The target is a DUF1652 domain-containing protein from Pseudomonas.

Target sequence: MLFTPELRRTLESAFLPLACECTLMPGGALMVKIFDPQTGTVAMQVENVAIANVTTVRGVAELVAELRYDLRTCVTPFGSTPAFFAASRGA

Starting minibinder: MSEEEIEELFKKAFGKNKKGYKKLAEYLKNEKDPDARFFYNLAKLAAKEEGESPSEIMKVFRKLFLLSPNKEIKKKMISLIEKLVKENQ

Predicted starting complex, target first:
């Protein structure tokens, strides 16, 4: 199984309007960076994603779900809540 | 619609085979909204998948649907999924 262009496209399009870039690192690790394309501000960067986890539809979908959940709850590996992810409080 | 109602709808549409994903992709093919494009891409991948259980793919697809904040696209997708379930009867 390979990390195909289709799987990469699906993963990288999952966070719009935030941009997502996947970088293949040494040792079969994928680094996933999610950022505001206008400012360059990094919303989330995930290290050491095993490439084997993104070679299937289920694997890509699970990763997207986990990262979206983390973005929505504003929990990062560094323990801070990013201000730019805060929801509107008009109610 | 409750999560339980959504789960039952997804089971009917996607739980047994990949045909529901093909139809969903056809319905979303010309959508411009980024969230709709994501679900289109995911549906296309799911329709082609041969090695994974339809039930397991459906579970992650449903999770992504529930996590989407885009209420307009979610409403549209529910309508489309209900349509393809009716066609499957």
């Amino acid at each position: 199984m390979l990390f195909t262009p289709e799987l990469r496209r699906t993963l990288e399009s999952a966070f719009l309007p935030l941009a997502c870039e996947c970088t293949l690192m040494p040792g079969g690790a994928l680094m996933v960076k999610i950022f505001d394309p206008q400012t360059g501000t990094v919303a989330m960067q995930v290290e050491n994603v095993a490439i084997a986890n993104v070679t299937t539809v289920r694997g890509v979908a699970e990763l997207v779900a986990e990262l979206r959940y983390d973005l929505r709850t504003c929990v990062t590996p560094f323990g801070s809540t990013p201000a730019f992810f805060a929801a509107s409080r008009g109610a | 619609m409750s999560e339980e109602e959504i789960e039952e709808l997804f089971k009917k549409a996607f739980g047994k085979n990949k045909k529901g994903y093909k139809k969903l992709a056809e319905y979303l093919k010309n959508e411009k909204d980024p969230d709709a494009r994501f679900f289109y891409n995911l549906a296309k991948l799911a329709a082609k998948e041969e090695g994974e259980s339809p039930s397991e793919i459906m579970k992650v697809f449903r999770k992504l649907f529930l996590l989407s904040p885009n209420k307009e696209i979610k409403k549209k997708m529910i309508s489309l999924i209900e349509k393809l379930v009716k066609e499957n009867q």

All structures and binding outcomes here are computed predictions, not measurements.

Were the binder's leucine 64 changed to phenylalanine, the predicted result would be a large loss of binding. Leu64, on helix 4, sits against the target's Ala61, Val64 and Ala65, and with phenylalanine the binder can no longer be placed reliably. The ring is probably too bulky for this patch.

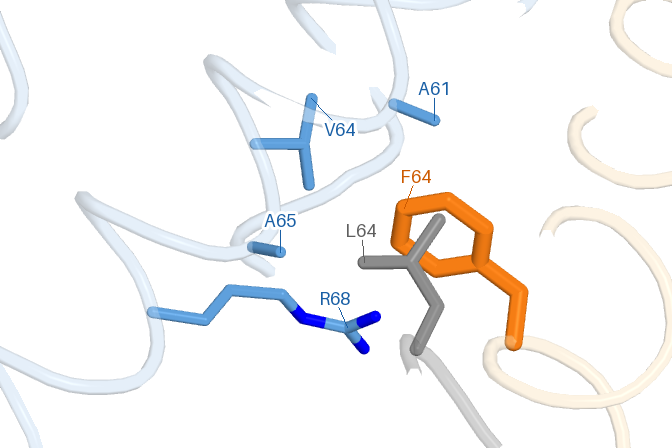
Leucine 64 to phenylalanine, with the old side chain gray, the new one orange, and target Ala61, Val64, Ala65 and Arg68 blue. Throughout, dashed lines are the polar contacts of just the one model drawn; the text follows the consensus of the predictions, so the two can differ.

Arginine 37 to isoleucine against this target: predicted favorable. Arg37, on helix 3, has no lasting target contact, and isoleucine only grazes the target's Ser13, so the contacts hardly explain the gain. This mutant becomes the baseline.

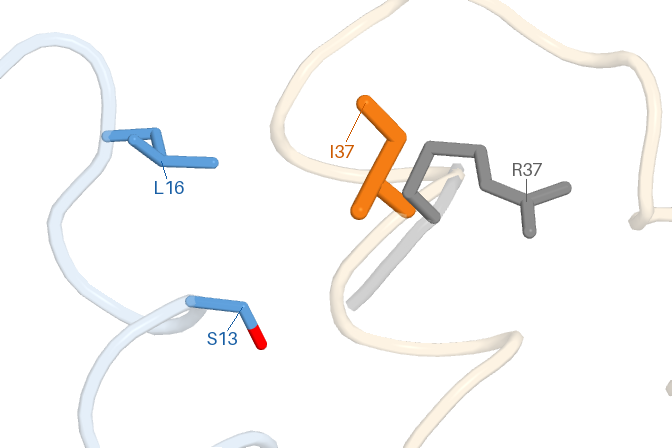
Arginine 37 to isoleucine, with target Ser13 and Leu16.

Under glycine 51 to glutamate, glutamate 52 to leucine and leucine 64 to glutamate, modelled affinity drops sharply. Glu51 reaches the target's Met1 and Thr56, but Leu52 gives up the salt bridge to target Arg58 and the hydrogen bonds to the backbone of Val57 and Arg58. Glu64 keeps only target Ala61 and puts a charge on a nonpolar patch. Either loss could be responsible, and the baseline stays.

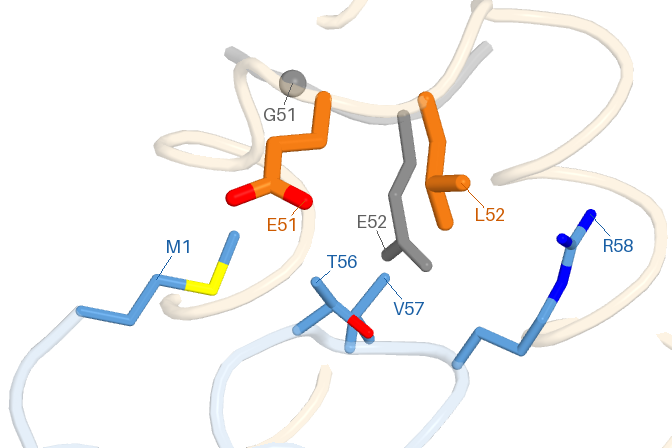
Glutamate 52 to leucine and glycine 51 to glutamate, with target Met1, Thr56, Val57 and Arg58.

The expected effect of aspartate 35 to glutamate plus proline 69 to glutamate is that binding gets stronger. Asp35 on helix 3 and Pro69 in a loop only brush the target's Arg68 and Arg72, respectively, whereas the glutamates form salt bridges with them. Long acidic side chains plausibly suit these arginines, though the credit cannot be divided here. Both mutations join the baseline.

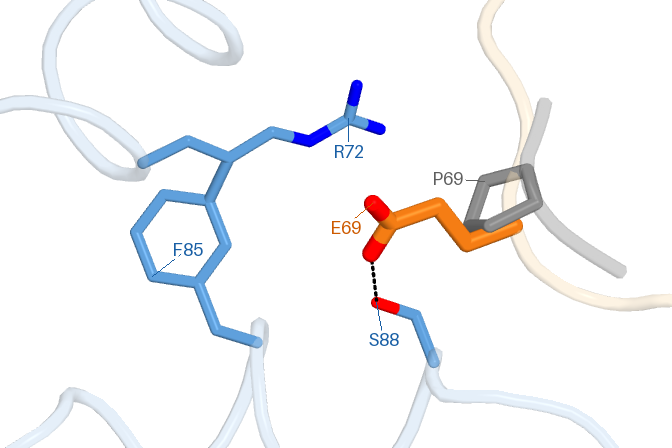
Proline 69 to glutamate, with target Arg72, Phe85 and Ser88.

Were the binder to take on glutamate 35 to leucine and leucine 42 to methionine, predicted binding would fall steeply. Leu35 cannot pair with the target's Arg68, and the bridge from binder Lys63 to target Glu62 also goes. Met42 keeps target Thr10 and adds Ala61, which apparently does not compensate.

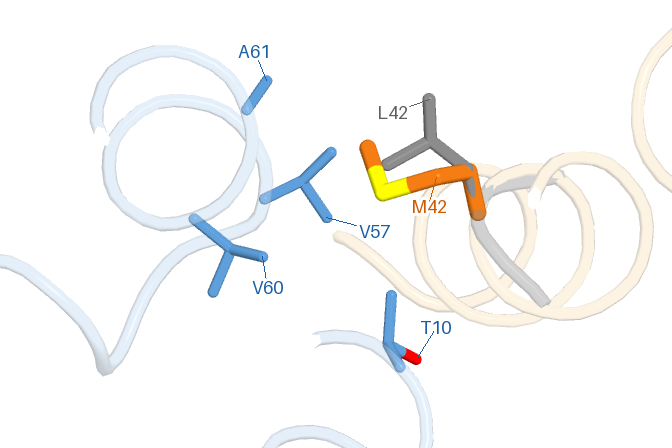
Leucine 42 to methionine, with target Thr10, Val57, Val60 and Ala61.

Phenylalanine 38 to valine, leucine 45 to asparagine and leucine 64 to lysine: computed to be strongly unfavorable. In the baseline, Phe38 covers the target's Thr10, Ser13, Ala14, Val64 and Arg68, while Leu45 covers its Glu6, Leu7, Thr10 and Val57. The mutant yields no dependable complex, presumably because three hydrophobic anchors become smaller, polar or charged at once.

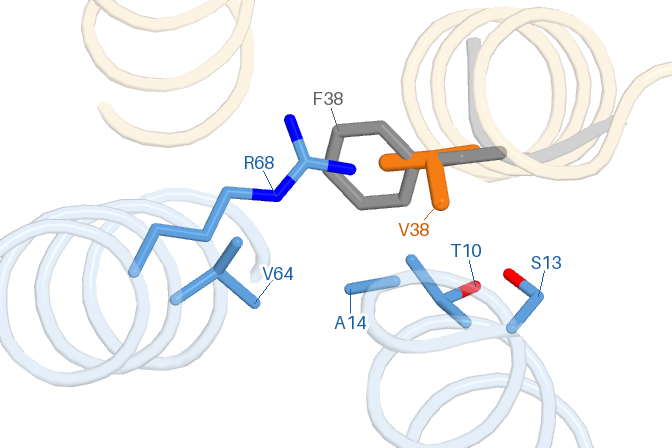
Phenylalanine 38 to valine, overlaid on the baseline's pose, with target Thr10, Ser13, Ala14, Val64 and Arg68.

Under valine 60 to serine, predicted affinity holds about steady. The binder's Val60, on helix 4, rests against target Arg58, Ala61 and Glu62, while serine only skims that area. Binder Leu67 loses a backbone hydrogen bond to target Arg72, but binder Glu49 gains contact with target Thr56 and a hydrogen bond to the Val57 backbone. These shifts may cancel out, and the baseline keeps valine.

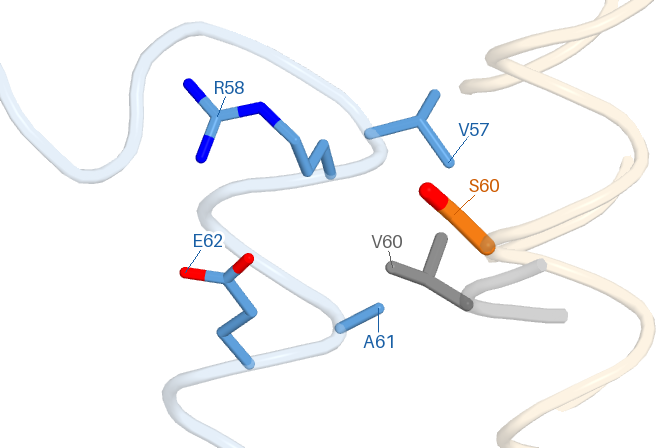
Valine 60 to serine, with target Val57, Arg58, Ala61 and Glu62.

The predicted effect of phenylalanine 38 to tryptophan with lysine 63 to histidine is much weaker binding. Trp38 keeps most of the old ring's contacts and hydrogen bonds to the backbone of target Thr10. However, His63 loses the lysine's bridge to target Glu62 and its contact with Ala65, and binder Glu52 lets go of the target's Arg58 backbone. The larger ring may nudge the binder out of position, but neither mutation is tested alone.

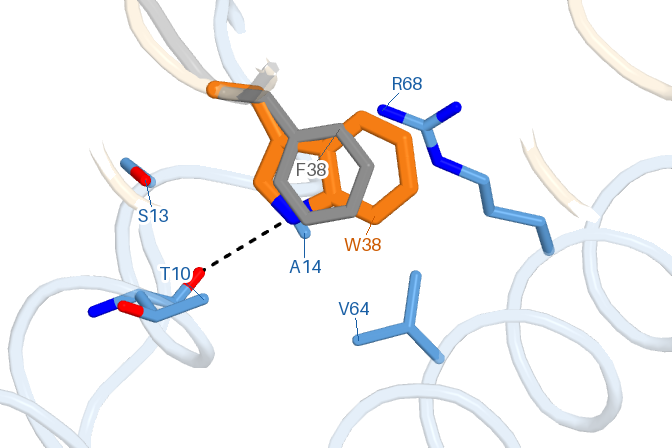
Phenylalanine 38 to tryptophan, with target Thr10, Ser13, Ala14, Val64 and Arg68.

Were glutamate 69 changed to glutamine, the result would be essentially no change in modelled binding. Gln69 still lies against the target's Arg72, without the salt bridge. That suggests the charge at 69 is dispensable, and that the earlier gain came from packing here or from Glu35. The baseline retains Glu69.

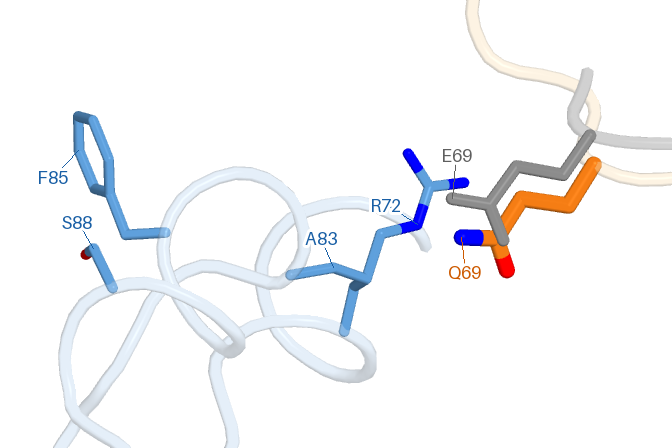
Glutamate 69 to glutamine, with target Arg72, Ala83, Phe85 and Ser88.

Proline 34 to histidine with glutamate 52 to tryptophan: predicted unfavorable. His34 keeps the target's Leu16 and adds Pro17. Trp52 still leans on target Arg58 but loses the salt bridge, the backbone hydrogen bond and the contact with Thr56. An aromatic ring seems a poor substitute for a carboxylate in this loop.

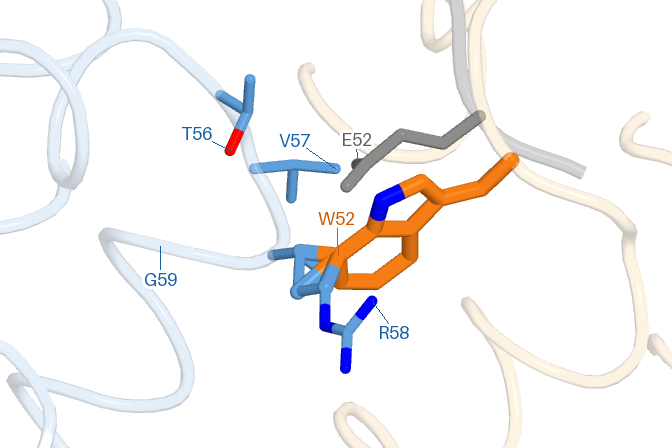
Glutamate 52 to tryptophan, with target Thr56, Val57, Arg58 and Gly59.

Under glutamate 35 to aspartate, asparagine 41 to isoleucine and leucine 67 to glutamate, computed affinity falls a long way. Asp35 still bridges to the target's Arg68 here, which points toward the other two mutations. Ile41 touches target Thr10 and Ser13 but cannot make the asparagine's hydrogen bond to Ser13. Glu67 loses the leucine's packing against target Ala65 and its backbone hydrogen bond to Arg72.

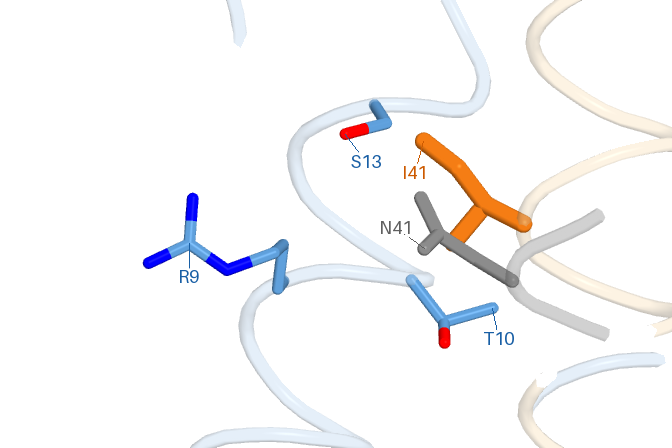
Asparagine 41 to isoleucine, with target Arg9, Thr10 and Ser13.

The expected effect of glutamate 35 to aspartate, serine 53 to aspartate and asparagine 70 to lysine is that binding gets weaker. This time the shorter Asp35 scarcely reaches the target's Arg68. Loop positions 53 and 70 make no lasting contact before or after, but binder Glu52 loses its bridge to target Arg58. The two missing charge pairs may account for the decline.

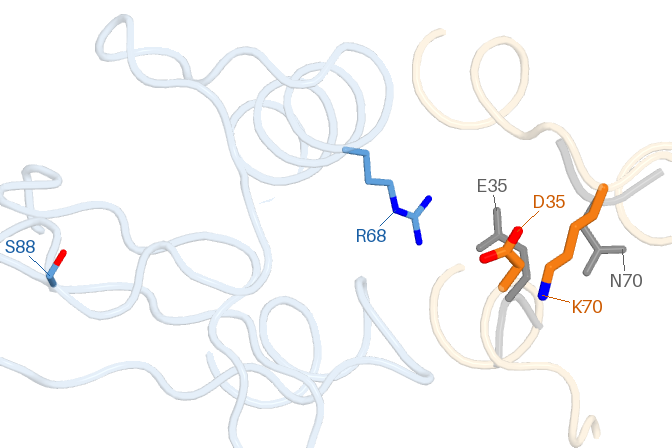
Glutamate 35 to aspartate and asparagine 70 to lysine, with target Arg68 and Ser88.

Were the binder to carry glutamate 52 to tryptophan and valine 60 to tyrosine, a large loss of binding would be expected. Tyr60 adds hydrogen bonds to the target's Arg58 and Glu62, but Trp52 again forfeits the glutamate's polar contacts. Binder Leu45 also comes off target Thr10, and binder Leu64 off target Ala61, as though the two big rings were prying the surfaces apart.

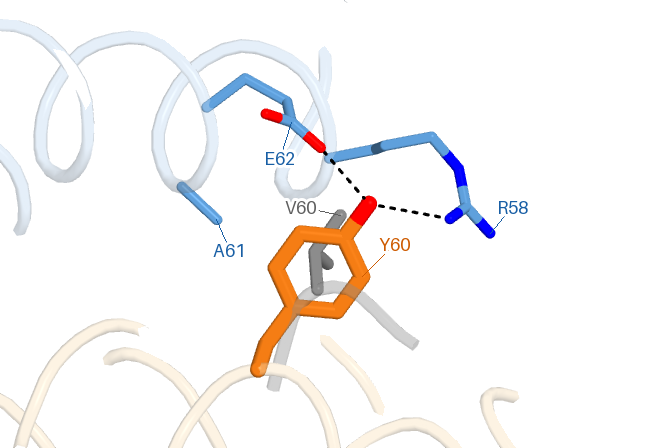
Valine 60 to tyrosine, with target Arg58, Ala61 and Glu62.

Glutamate 35 to aspartate, glutamate 52 to tyrosine and valine 60 to asparagine: very unfavorable in the prediction. Asn60 fits against the target's Val57, Arg58 and Ala61, but Asp35 and Tyr52 lose the bridges to target Arg68 and Arg58. Binder Phe38 also slips off target Val64 and Arg68, so lost charge pairing and looser packing probably both contribute.

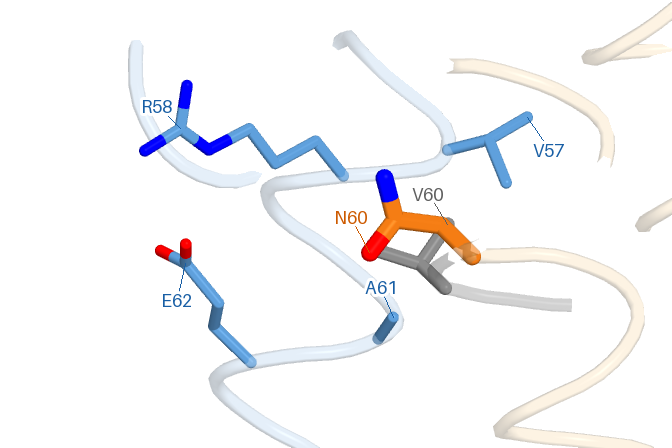
Valine 60 to asparagine, with target Val57, Arg58, Ala61 and Glu62.

Under glycine 51 to glutamate, valine 60 to serine and serine 79 to glutamate, predicted affinity goes up. Glu51 lightly touches the target's Met1 and Thr56, Ser60 settles against its Val57, and Glu79 on helix 5 has no regular partner. The binder's Glu49 and Glu52 both gain hydrogen bonds to the backbone of target Val57, although its Lys63 loses the bridge to Glu62. A better seated loop may be the reason. Ser60 alone was neutral, so the gain seems to need at least one of the new glutamates. All three enter the baseline.

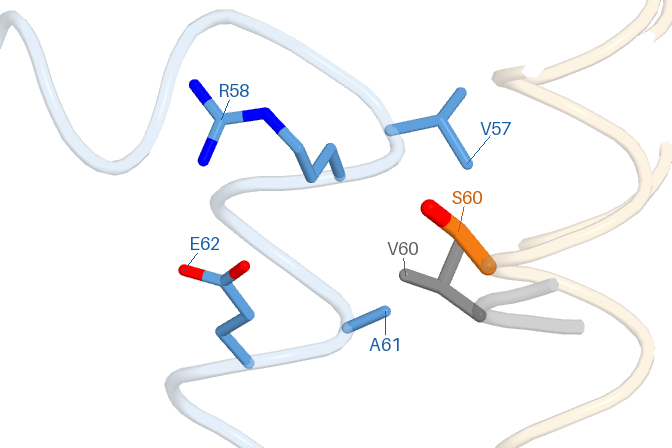
Valine 60 to serine, with target Val57, Arg58, Ala61 and Glu62.

The modelled effect of arginine 62 to leucine with leucine 64 to isoleucine is that binding gets neither clearly stronger nor weaker. Binder position 62 has no steady contact either way, and Ile64 covers the same target Ala61, Val64 and Ala65 as leucine. An aliphatic side chain of equal size appears acceptable, even though binder Glu52 loses its hydrogen bonds to the target backbone. Neither mutation is kept.

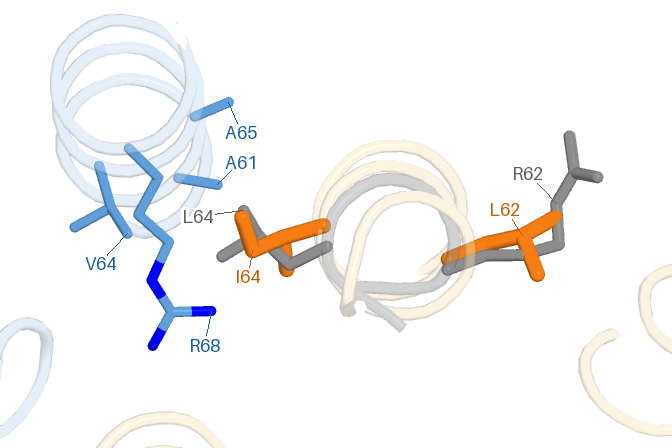
Leucine 64 to isoleucine and arginine 62 to leucine, with target Ala61, Val64, Ala65 and Arg68.

Were the binder to take on glutamate 35 to serine, glutamate 49 to aspartate and leucine 64 to valine, predicted binding would be far weaker. Ser35 loses the target's Arg68, Asp49 loses target Thr56 and the hydrogen bond to the Val57 backbone, and the new valine touches only target Ala61. Each side chain is shorter, so insufficient reach is a plausible common cause.

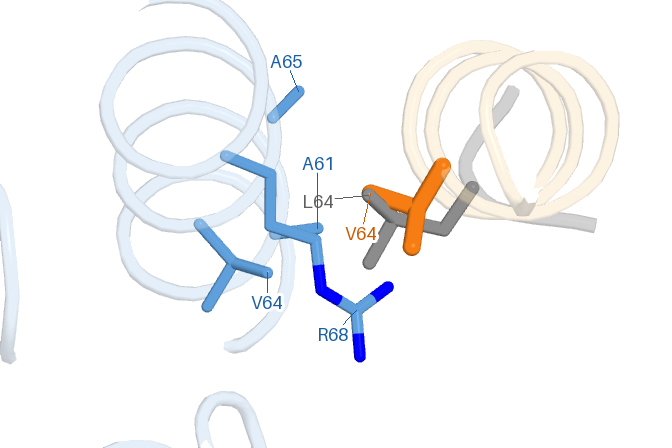
Leucine 64 to valine, with target Ala61, Val64, Ala65 and Arg68.

The best design overall carries Glu35, Ile37, Glu51, Ser60, Glu69 and Glu79. It is predicted to bind far better than the starting minibinder, with a confidently modelled interface.

Final sequence: MSEEEIEELFKKAFGKNKKGYKKLAEYLKNEKDPEAIFFYNLAKLAAKEEEESPSEIMKSFRKLFLLSENKEIKKKMIELIEKLVKENQ

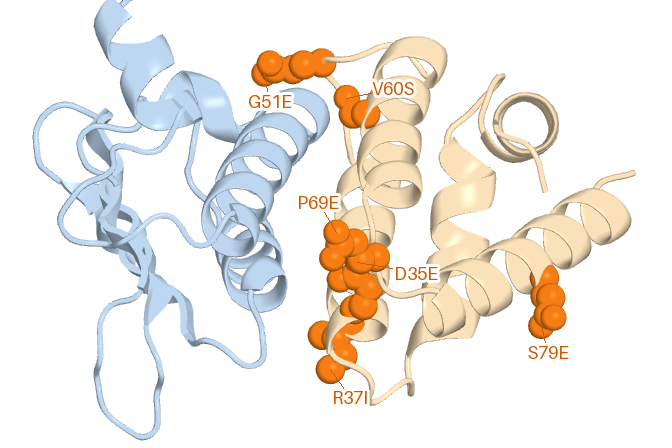
The final complex, with the target pale blue, the binder pale orange, and side chains that differ from the start as orange spheres.

For this target, the predictions favor a hydrophobic center with acidic residues around it. On the binder's helix 3, Phe38 spans target Thr10, Ser13, Ala14, Val64 and Arg68, Leu45 covers target Leu7, Thr10 and Val57, and Asn41 supplies a hydrogen bond to target Ser13. On helix 4, position 64 does best with leucine or isoleucine against the target's Ala61, Val64 and Ala65.

Around that center, they favor glutamate at binder positions 35 and 52, paired with target Arg68 and Arg58, with the binder's Glu49 and Glu52 also holding the target backbone around Val57. Binder position 69 accepts glutamate or glutamine, and a small serine works at 60 alongside Glu51 and Glu79.

The clearest thing to avoid is phenylalanine at binder position 64. The other warnings come from combined mutations and are less certain: charged or smaller residues at 64, replacements for Phe38, hydrophobic or aromatic residues at 52, and shorter or uncharged side chains at 35. New contacts alone are a poor guide, since several mutants gain some while losing established ones and are predicted to bind much worse.